The binder covers a surface where a helix bearing exposed tryptophan and leucine runs beside a sheet, with acidic loops on one side and lysines on another. The target is a nucleotidyltransferase domain-containing protein from Negativicutes, possibly just one domain of it.

Target sequence: MCTAAKLKIITAAVVKSVLLVSDKVEKIILFGSQARGDGTAESDIDILVVVDEPSEDIYDLKKLIWKHTNDISLQYDEVISLIMKSVSEYDRMRNTLFYENVAREGIELYGRAS

The binder is a 74-residue minibinder that meets it with helices 3 and 4.

Starting sequence: DEEDEEISIDELEEAFKSPSNPKDGMYAIIFRLYEKMDRLGNEGDEEAYLDMYQRLQRLYRTIIRVVRRIEERQ

The two are predicted to dock like this:
């Protein structure tokens, strides 16, 4: 069961983990039912991470971040579905249903100041 | 006889046949499945992508519950 307080703790842990392994994170976005506010006890926690790295260079970063998010998922008994995209991949997604859902309902958990 | 048999069923069974490292099996299975899903999105089959996303979330929840149960016994 994911209360608002539990969601806040989990998303903070995810943000901290992501920022510990990369200083090129452009943004981290919560989307899906938790961001819409219509989540149930069985709803997943949907996270998008956008990194300023070439897409061919992010495989090892994904692997490390997934290890951390799996540990958080086990600790809290919640599914954390994390999607990582390079900036170029994210820009190419603009006309997809997936991107439209993220843009419409997403809550920015982290944004790199510029 | 669908994509589930090729990827998720075999990999799930392998994770449970490796009792000394259930967390390592979980990490390998989940990461590989999400990488396959990401490839579907890059190929432009958005409907297959969204379908696999939902199916992976259900499988992931099952795996989490199994791994937690195993670790509670240790």
């Amino acid at each position: 069961m994911c209360t608002a307080a539990k969601l806040k703790i989990i998303t903070a842990a995810v943000v901290k983990s992501v920022l510990l392994v990369s200083d090129k994170v452009e943004k981290i976005i919560l989307f899906g039912s938790q961001a819409r506010g219509d989540g149930t006890a069985e709803s997943d926690i949907d996270i998008l991470v956008v990194v300023d790295e070439p897409s061919e260079d992010i495989y090892d970063l994904k692997k490390l971040i997934w290890k951390h998010t799996n540990d958080i998922s086990l600790q809290y008994d919640e599914v954390i579905s994390l999607i990582m995209k390079s900036v170029s991949e994210y820009d190419r997604m603009r006309n997809t249903l997936f991107y439209e859902n993220v843009a419409r309902e997403g809550i920015e958990l982290y944004g790199r100041a510029s | 006889d669908e994509e589930d048999e090729e990827i998720s069923i075999d990999e799930l069974e392998e994770a449970f046949k490796s009792p000394s490292n259930p967390k390592d099996g979980m990490y390998a299975i989940i990461f590989r499945l999400y990488e396959k899903m990401d490839r579907l999105g890059n190929e432009g089959d958005e409907e297959a992508y969204l379908d696999m996303y939902q199916r992976l979330q259900r499988l992931y929840r099952t795996i989490i519950r199994v791994v937690r149960r195993i670790e509670e016994r240790q």

However plausible they look, all structures and binding effects here are computed, not measured. Each trial edits the best binder so far, called the baseline.

## Trial 1: Positions 38 and 46

Binder Asp38 pairs with target Lys62 and Lys85 near the like-charged Glu89, while binder Glu46 lies along target Thr96 to Phe98. What follows from Asp38 to Trp with Glu46 to Phe?

Prediction: The variant is far less likely to bind, by the model, and cannot be placed reliably. Losing the salt bridges and Glu46's backbone hydrogen bonds may both contribute.

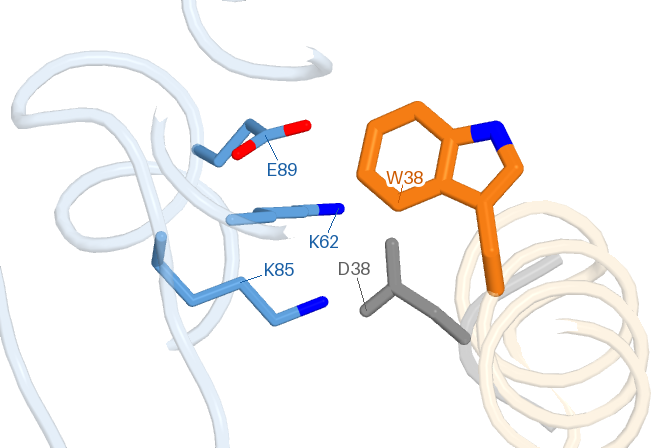
Asp38 (gray) to Trp (orange), overlaid on the earlier pose, with target Lys62, Lys85 and Glu89 (blue). Dashes in these pictures mark polar contacts in a single prediction; only those that persist from model to model count as bonds in the text.

## Trial 2: Position 26

Binder Met26 rests against target Asn70 and Leu74. How does Met26 to Asn fare?

Prediction: It is predicted to bind more weakly. Asn26 hydrogen-bonds to Asn70 but leaves Leu74, suggesting that covering the leucine is worth more than the new bond.

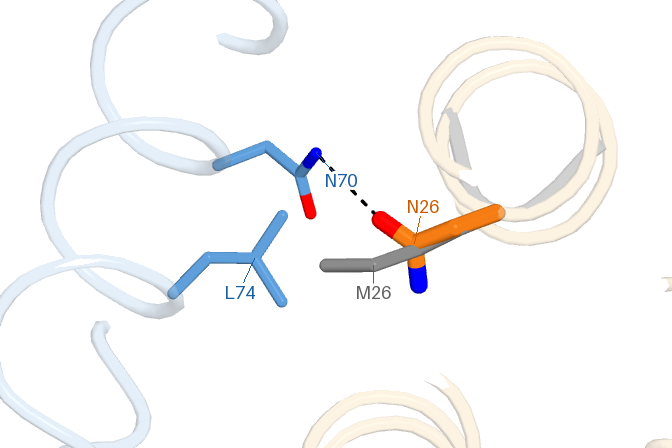
Met26 to Asn, with target Asn70 and Leu74.

## Trial 3: Positions 53 and 57

Binder Tyr53 hydrogen-bonds to target Asp46, and binder Gln57 to target Asp44, Asp46 and Ser81. What do Tyr53 to Phe and Gln57 to Phe do?

Prediction: They are expected to hurt badly, and no dependable arrangement emerges. Phenylalanine cannot make those bonds, probably leaving the aspartates without partners.

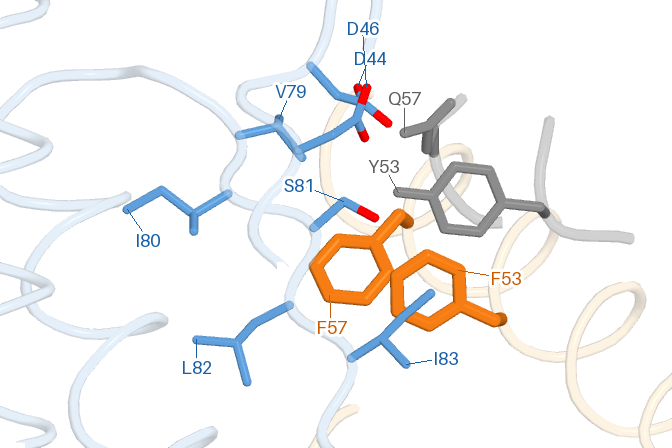
Tyr53 to Phe and Gln57 to Phe, with target Asp44, Asp46 and Ser81.

## Trial 4: Positions 38 and 41

Binder Asp38 bridges target Lys62 and Lys85, while binder Gly41 has no lasting contact. What comes of Asp38 to Glu with Gly41 to Leu?

Prediction: This design is predicted to bind more tightly and becomes the baseline. Glu38 keeps the Lys62 bridge and reaches target Ile83, while Leu41 covers target Met93 and Phe98. Longer reach or added nonpolar burial could be responsible.

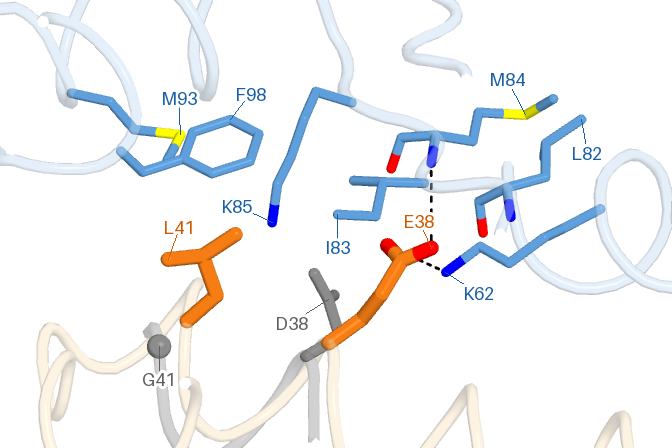
Asp38 to Glu and Gly41 to Leu, with target Lys62, Ile83, Met93 and Phe98.

## Trial 5: Position 71

Binder Glu71, late in helix 4, makes no consistent target contact. Does Glu71 to Leu matter?

Prediction: The variant is superior by the score, and the edit is kept. Leu71 also stays off the target, so its contacts offer no explanation. Elsewhere, binder Tyr27 and Tyr34 gain hydrogen bonds to the target.

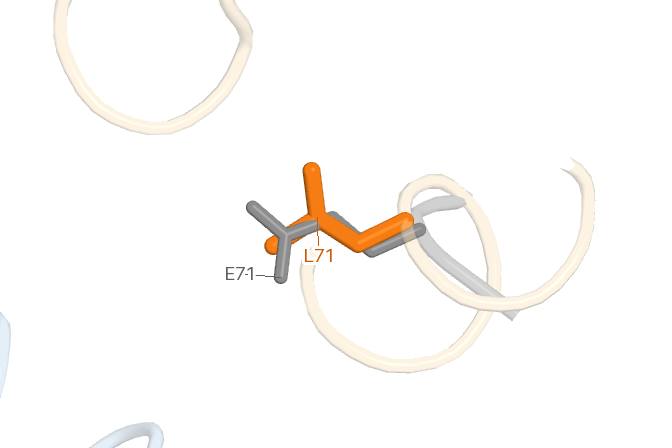
Glu71 to Leu, with no target residue near enough to draw.

## Trial 6: Positions 35 and 37

Binder Glu35 touches target Tyr59 and pairs with Lys62; binder Met37 touches target Ile83. What about Glu35 to Gln with Met37 to Leu?

Prediction: Modelled binding is about the same, so the baseline stays. Gln35 hydrogen-bonds to Lys62, perhaps standing in for the salt bridge, while Leu37 loses Ile83.

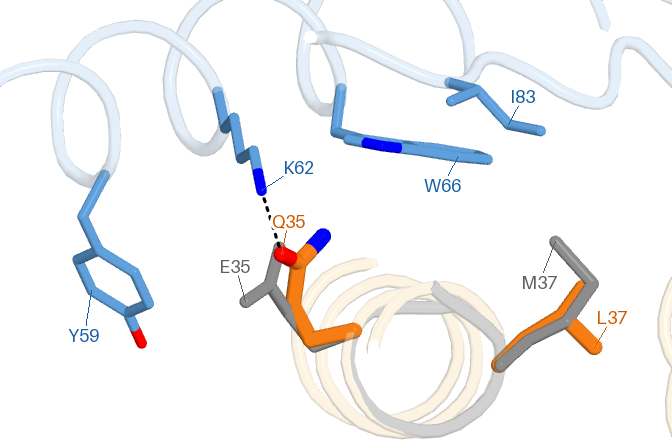
Glu35 to Gln and Met37 to Leu, with target Tyr59, Lys62 and Ile83.

## Trial 7: Positions 60 and 61

Binder Tyr60 lies against target Trp66 and Val79 and hydrogen-bonds to Asn70 and Ser73. Binder Arg61 forms a salt bridge with target Glu42. How do Tyr60 to Ala and Arg61 to His fare?

Prediction: Together they are expected to hurt. Ala60 retains only Val79, and His61 keeps a bond to Glu42's backbone but no salt bridge. Either loss could account for the result.

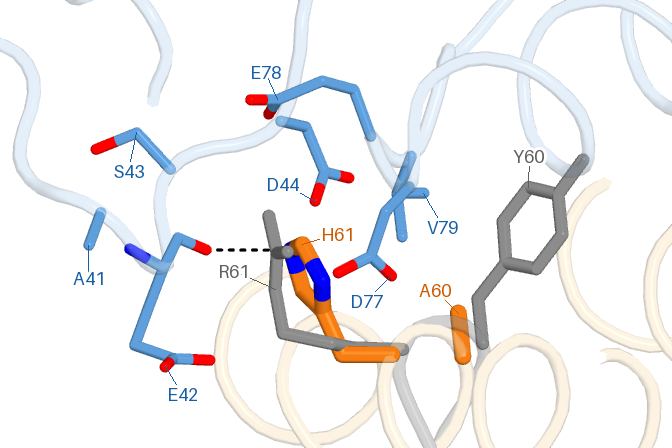
Tyr60 to Ala and Arg61 to His, with target Glu42 and Val79.

## Trial 8: Positions 34 and 38

Binder Tyr34 contacts target Trp66 and Ser81, and binder Glu38 now pairs with both target Lys62 and Lys85. What follows from Tyr34 to Met with Glu38 to Trp?

Prediction: The variant is far inferior by the score, and its placement is uncertain. As in trial 1, tryptophan may suit the lysines poorly, though neither trial isolates it.

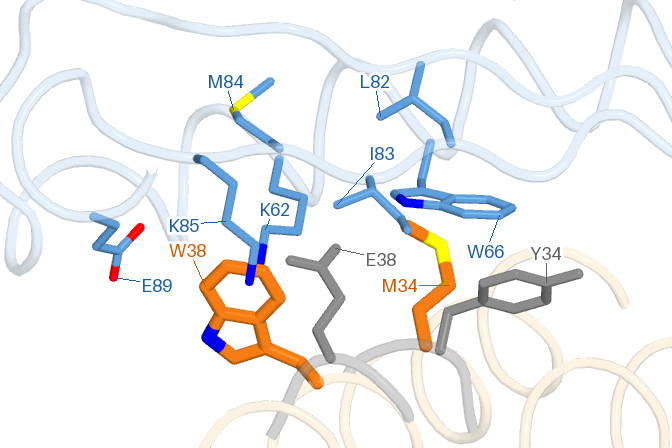
Tyr34 to Met and Glu38 to Trp, overlaid on the earlier pose, with target Lys62, Trp66 and Lys85.

## Trial 9: Positions 27 and 42

Binder Tyr27 lies across target Lys63, Trp66 and Lys67, while binder Asn42 hydrogen-bonds to target Lys85. What do Tyr27 to Asn and Asn42 to Asp bring?

Prediction: By the model, this design is more likely to bind, and both edits carry forward. Asn27 keeps Lys67 and hydrogen-bonds to target Asn70; Asp42 forms a salt bridge with Lys85 and touches target Met93. Either new polar pairing might supply the gain.

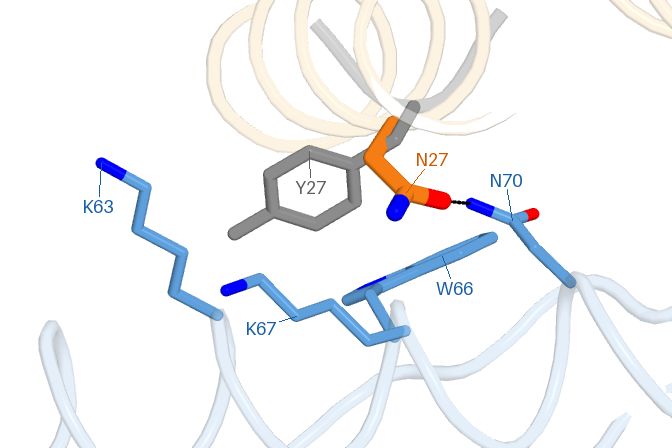
Tyr27 to Asn, with target Lys63, Trp66, Lys67 and Asn70.

## Trial 10: Position 69

Binder Arg69, in helix 4, has no regular target partner. Does Arg69 to Ala matter?

Prediction: The score is essentially unchanged, and the edit is dropped. Ala69 has no partner either, consistent with a position outside the interface.

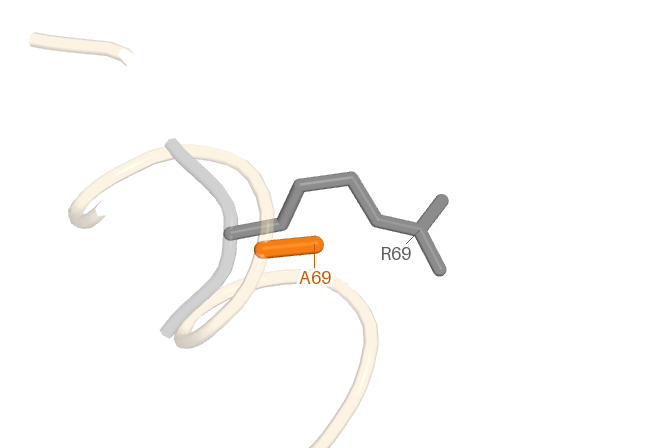
Arg69 to Ala, with no target residue near enough to draw.

## Trial 11: Positions 30 and 34

Binder Ile30 and Tyr34 both meet target Trp66, and Tyr34 also meets target Ser81. What about Ile30 to Val with Tyr34 to Phe?

Prediction: The variant is predicted to bind more weakly. Phe34 keeps both contacts, but Val30 trades Trp66 for target Asn70, and binder Phe31 loses target Tyr59 and Lys62. Helix 3 may be seated less well.

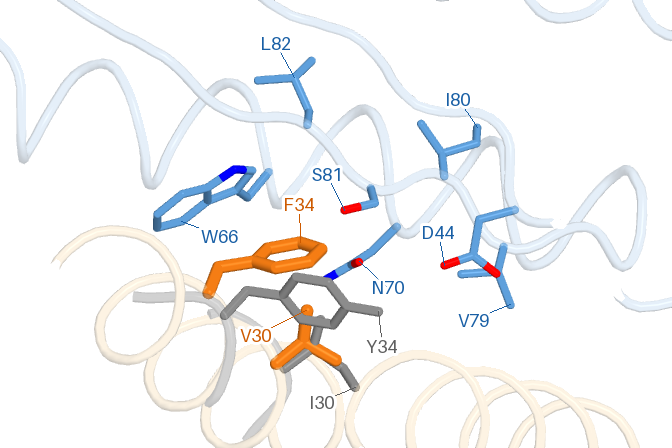
Ile30 to Val and Tyr34 to Phe, with target Trp66, Asn70 and Ser81.

## Trial 12: Positions 34 and 70

Binder Tyr34 sits against target Trp66 and Ser81, whereas binder Ile70 lacks a stable contact. How does Tyr34 to Phe fare with Ile70 to Arg?

Prediction: The pair is inferior by the score. Neither position changes partners, but binder Glu35 loses its salt bridge to target Lys62. The edit shared with trial 11 is a plausible cause.

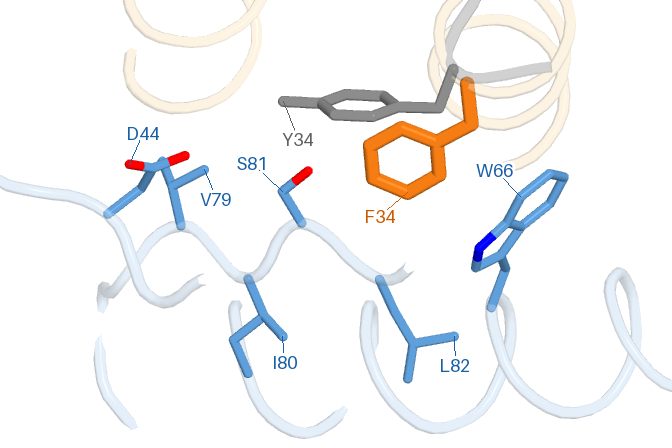
Tyr34 to Phe, with target Trp66 and Ser81.

## Trial 13: Positions 49 and 61

Binder Tyr49 touches target Phe98; binder Arg61 touches target Val79 and bonds to Glu42's backbone. What comes of Tyr49 to His with Arg61 to Gln?

Prediction: These edits are expected to hurt greatly. His49 leaves Phe98, Gln61 keeps only Val79, and helix 3 loses contacts with target Lys62. The disturbance appears to spread beyond the edited helix.

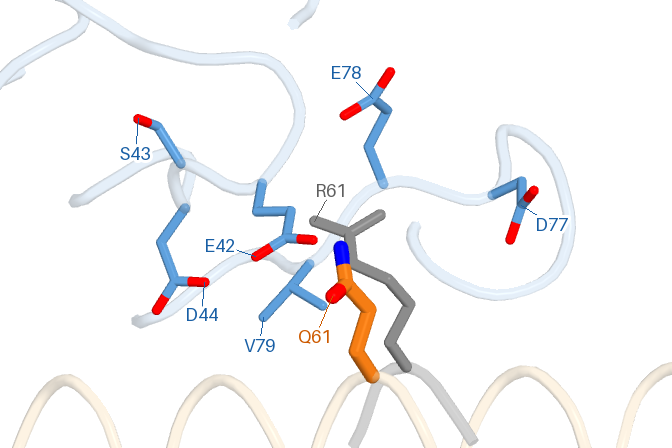
Arg61 to Gln, with target Glu42 and Val79.

## Trial 14: Positions 26 and 34

Binder Met26 covers target Asn70 and Leu74, and binder Tyr34 covers target Trp66 and Ser81. What do Met26 to Glu and Tyr34 to Arg do?

Prediction: The model finds this variant much less likely to bind and gives it no trustworthy position. Placing charges against leucine and tryptophan probably sacrifices nonpolar packing.

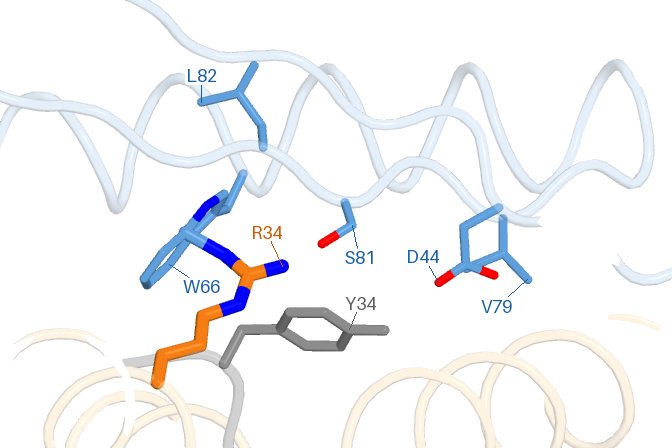
Tyr34 to Arg, with target Asp44, Trp66 and Ser81.

## Trial 15: Position 34

Binder Tyr34 rests on target Trp66 and Ser81. What does Tyr34 to Phe do alone?

Prediction: Without the hydroxyl, the design is predicted to bind more weakly. The ring keeps its partners, but binder Asn27, Ile30 and Phe31 lose contacts. The baseline shows no hydrogen bond from Tyr34 to the target, so the cause is unclear; the hydroxyl may help position helix 3.

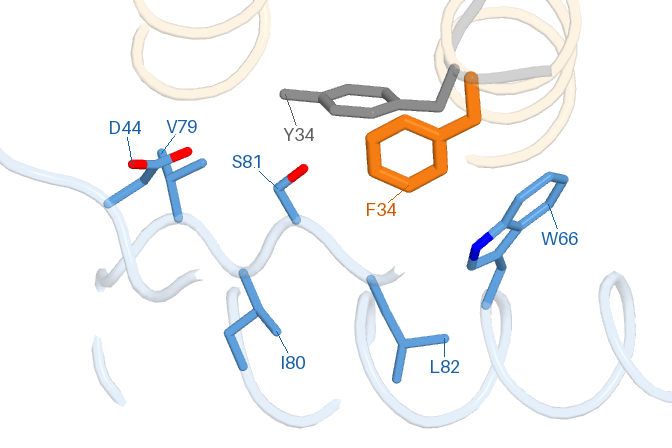
Tyr34 to Phe, with target Asp44, Trp66 and Ser81.

## Trial 16: Positions 23 and 49

Binder Lys23 pairs with target Asp71 and touches Leu74, while binder Tyr49 touches target Phe98. What follows from Lys23 to Arg with Tyr49 to His?

Prediction: Expected binding hardly changes, and the baseline stands. Arg23 keeps the salt bridge but loses Leu74, and His49 retains Phe98. This suggests that trial 13 suffers from Arg61 to Gln, alone or in combination.

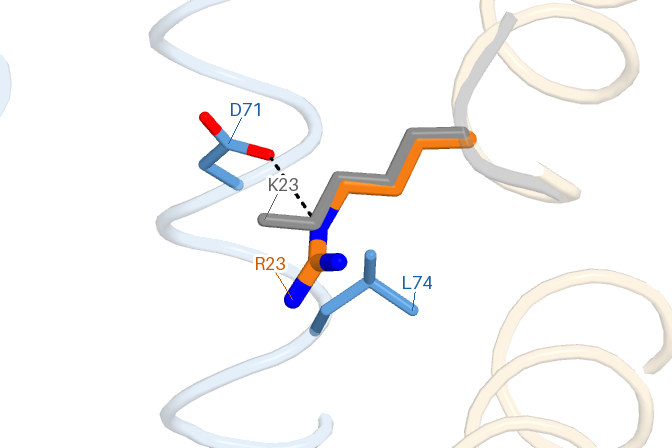
Lys23 to Arg, with target Asp71 and Leu74.

## What this target wants

The best design comes from trial 9 and is far superior to the start by the score, with a confidently modelled interface. It carries Tyr27 to Asn, Asp38 to Glu, Gly41 to Leu, Asn42 to Asp and Glu71 to Leu.

Final sequence: DEEDEEISIDELEEAFKSPSNPKDGMNAIIFRLYEKMERLLDEGDEEAYLDMYQRLQRLYRTIIRVVRRILERQ

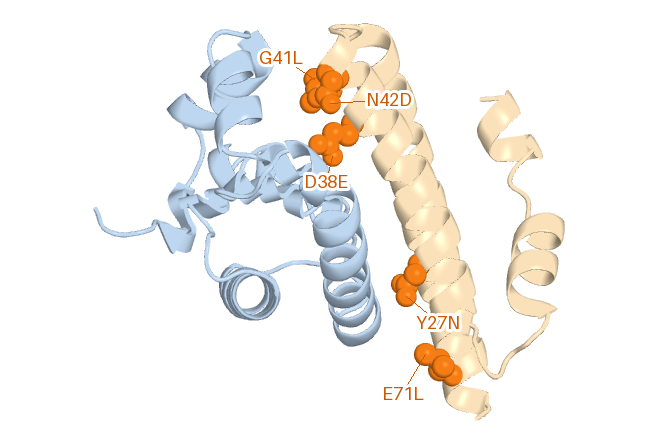
The final complex, with the target pale blue, the binder pale orange and the changed side chains as orange spheres.

On helix 3, the predictions favor nonpolar cover for the target's helix: binder Met26 on target Leu74, and binder Ile30, Phe31 and Tyr34 around target Trp66. Single edits support methionine over asparagine at 26 and tyrosine over phenylalanine at 34. Paired edits support acids at 38 and 42 facing the target's lysines, leucine at 41 against target Phe98, and asparagine at 27 beside target Asn70.

On helix 4, they favor hydrogen-bond donors at 53 and 57 for target Asp44 and Asp46, tyrosine at 60, and arginine at 61 reaching target Glu42, again on paired evidence. Leucine at 71 is favored without a direct contact.

The predictions argue against charging both 26 and 34, stripping the polar groups from 53 and 57, or using the tested combinations with tryptophan at 38.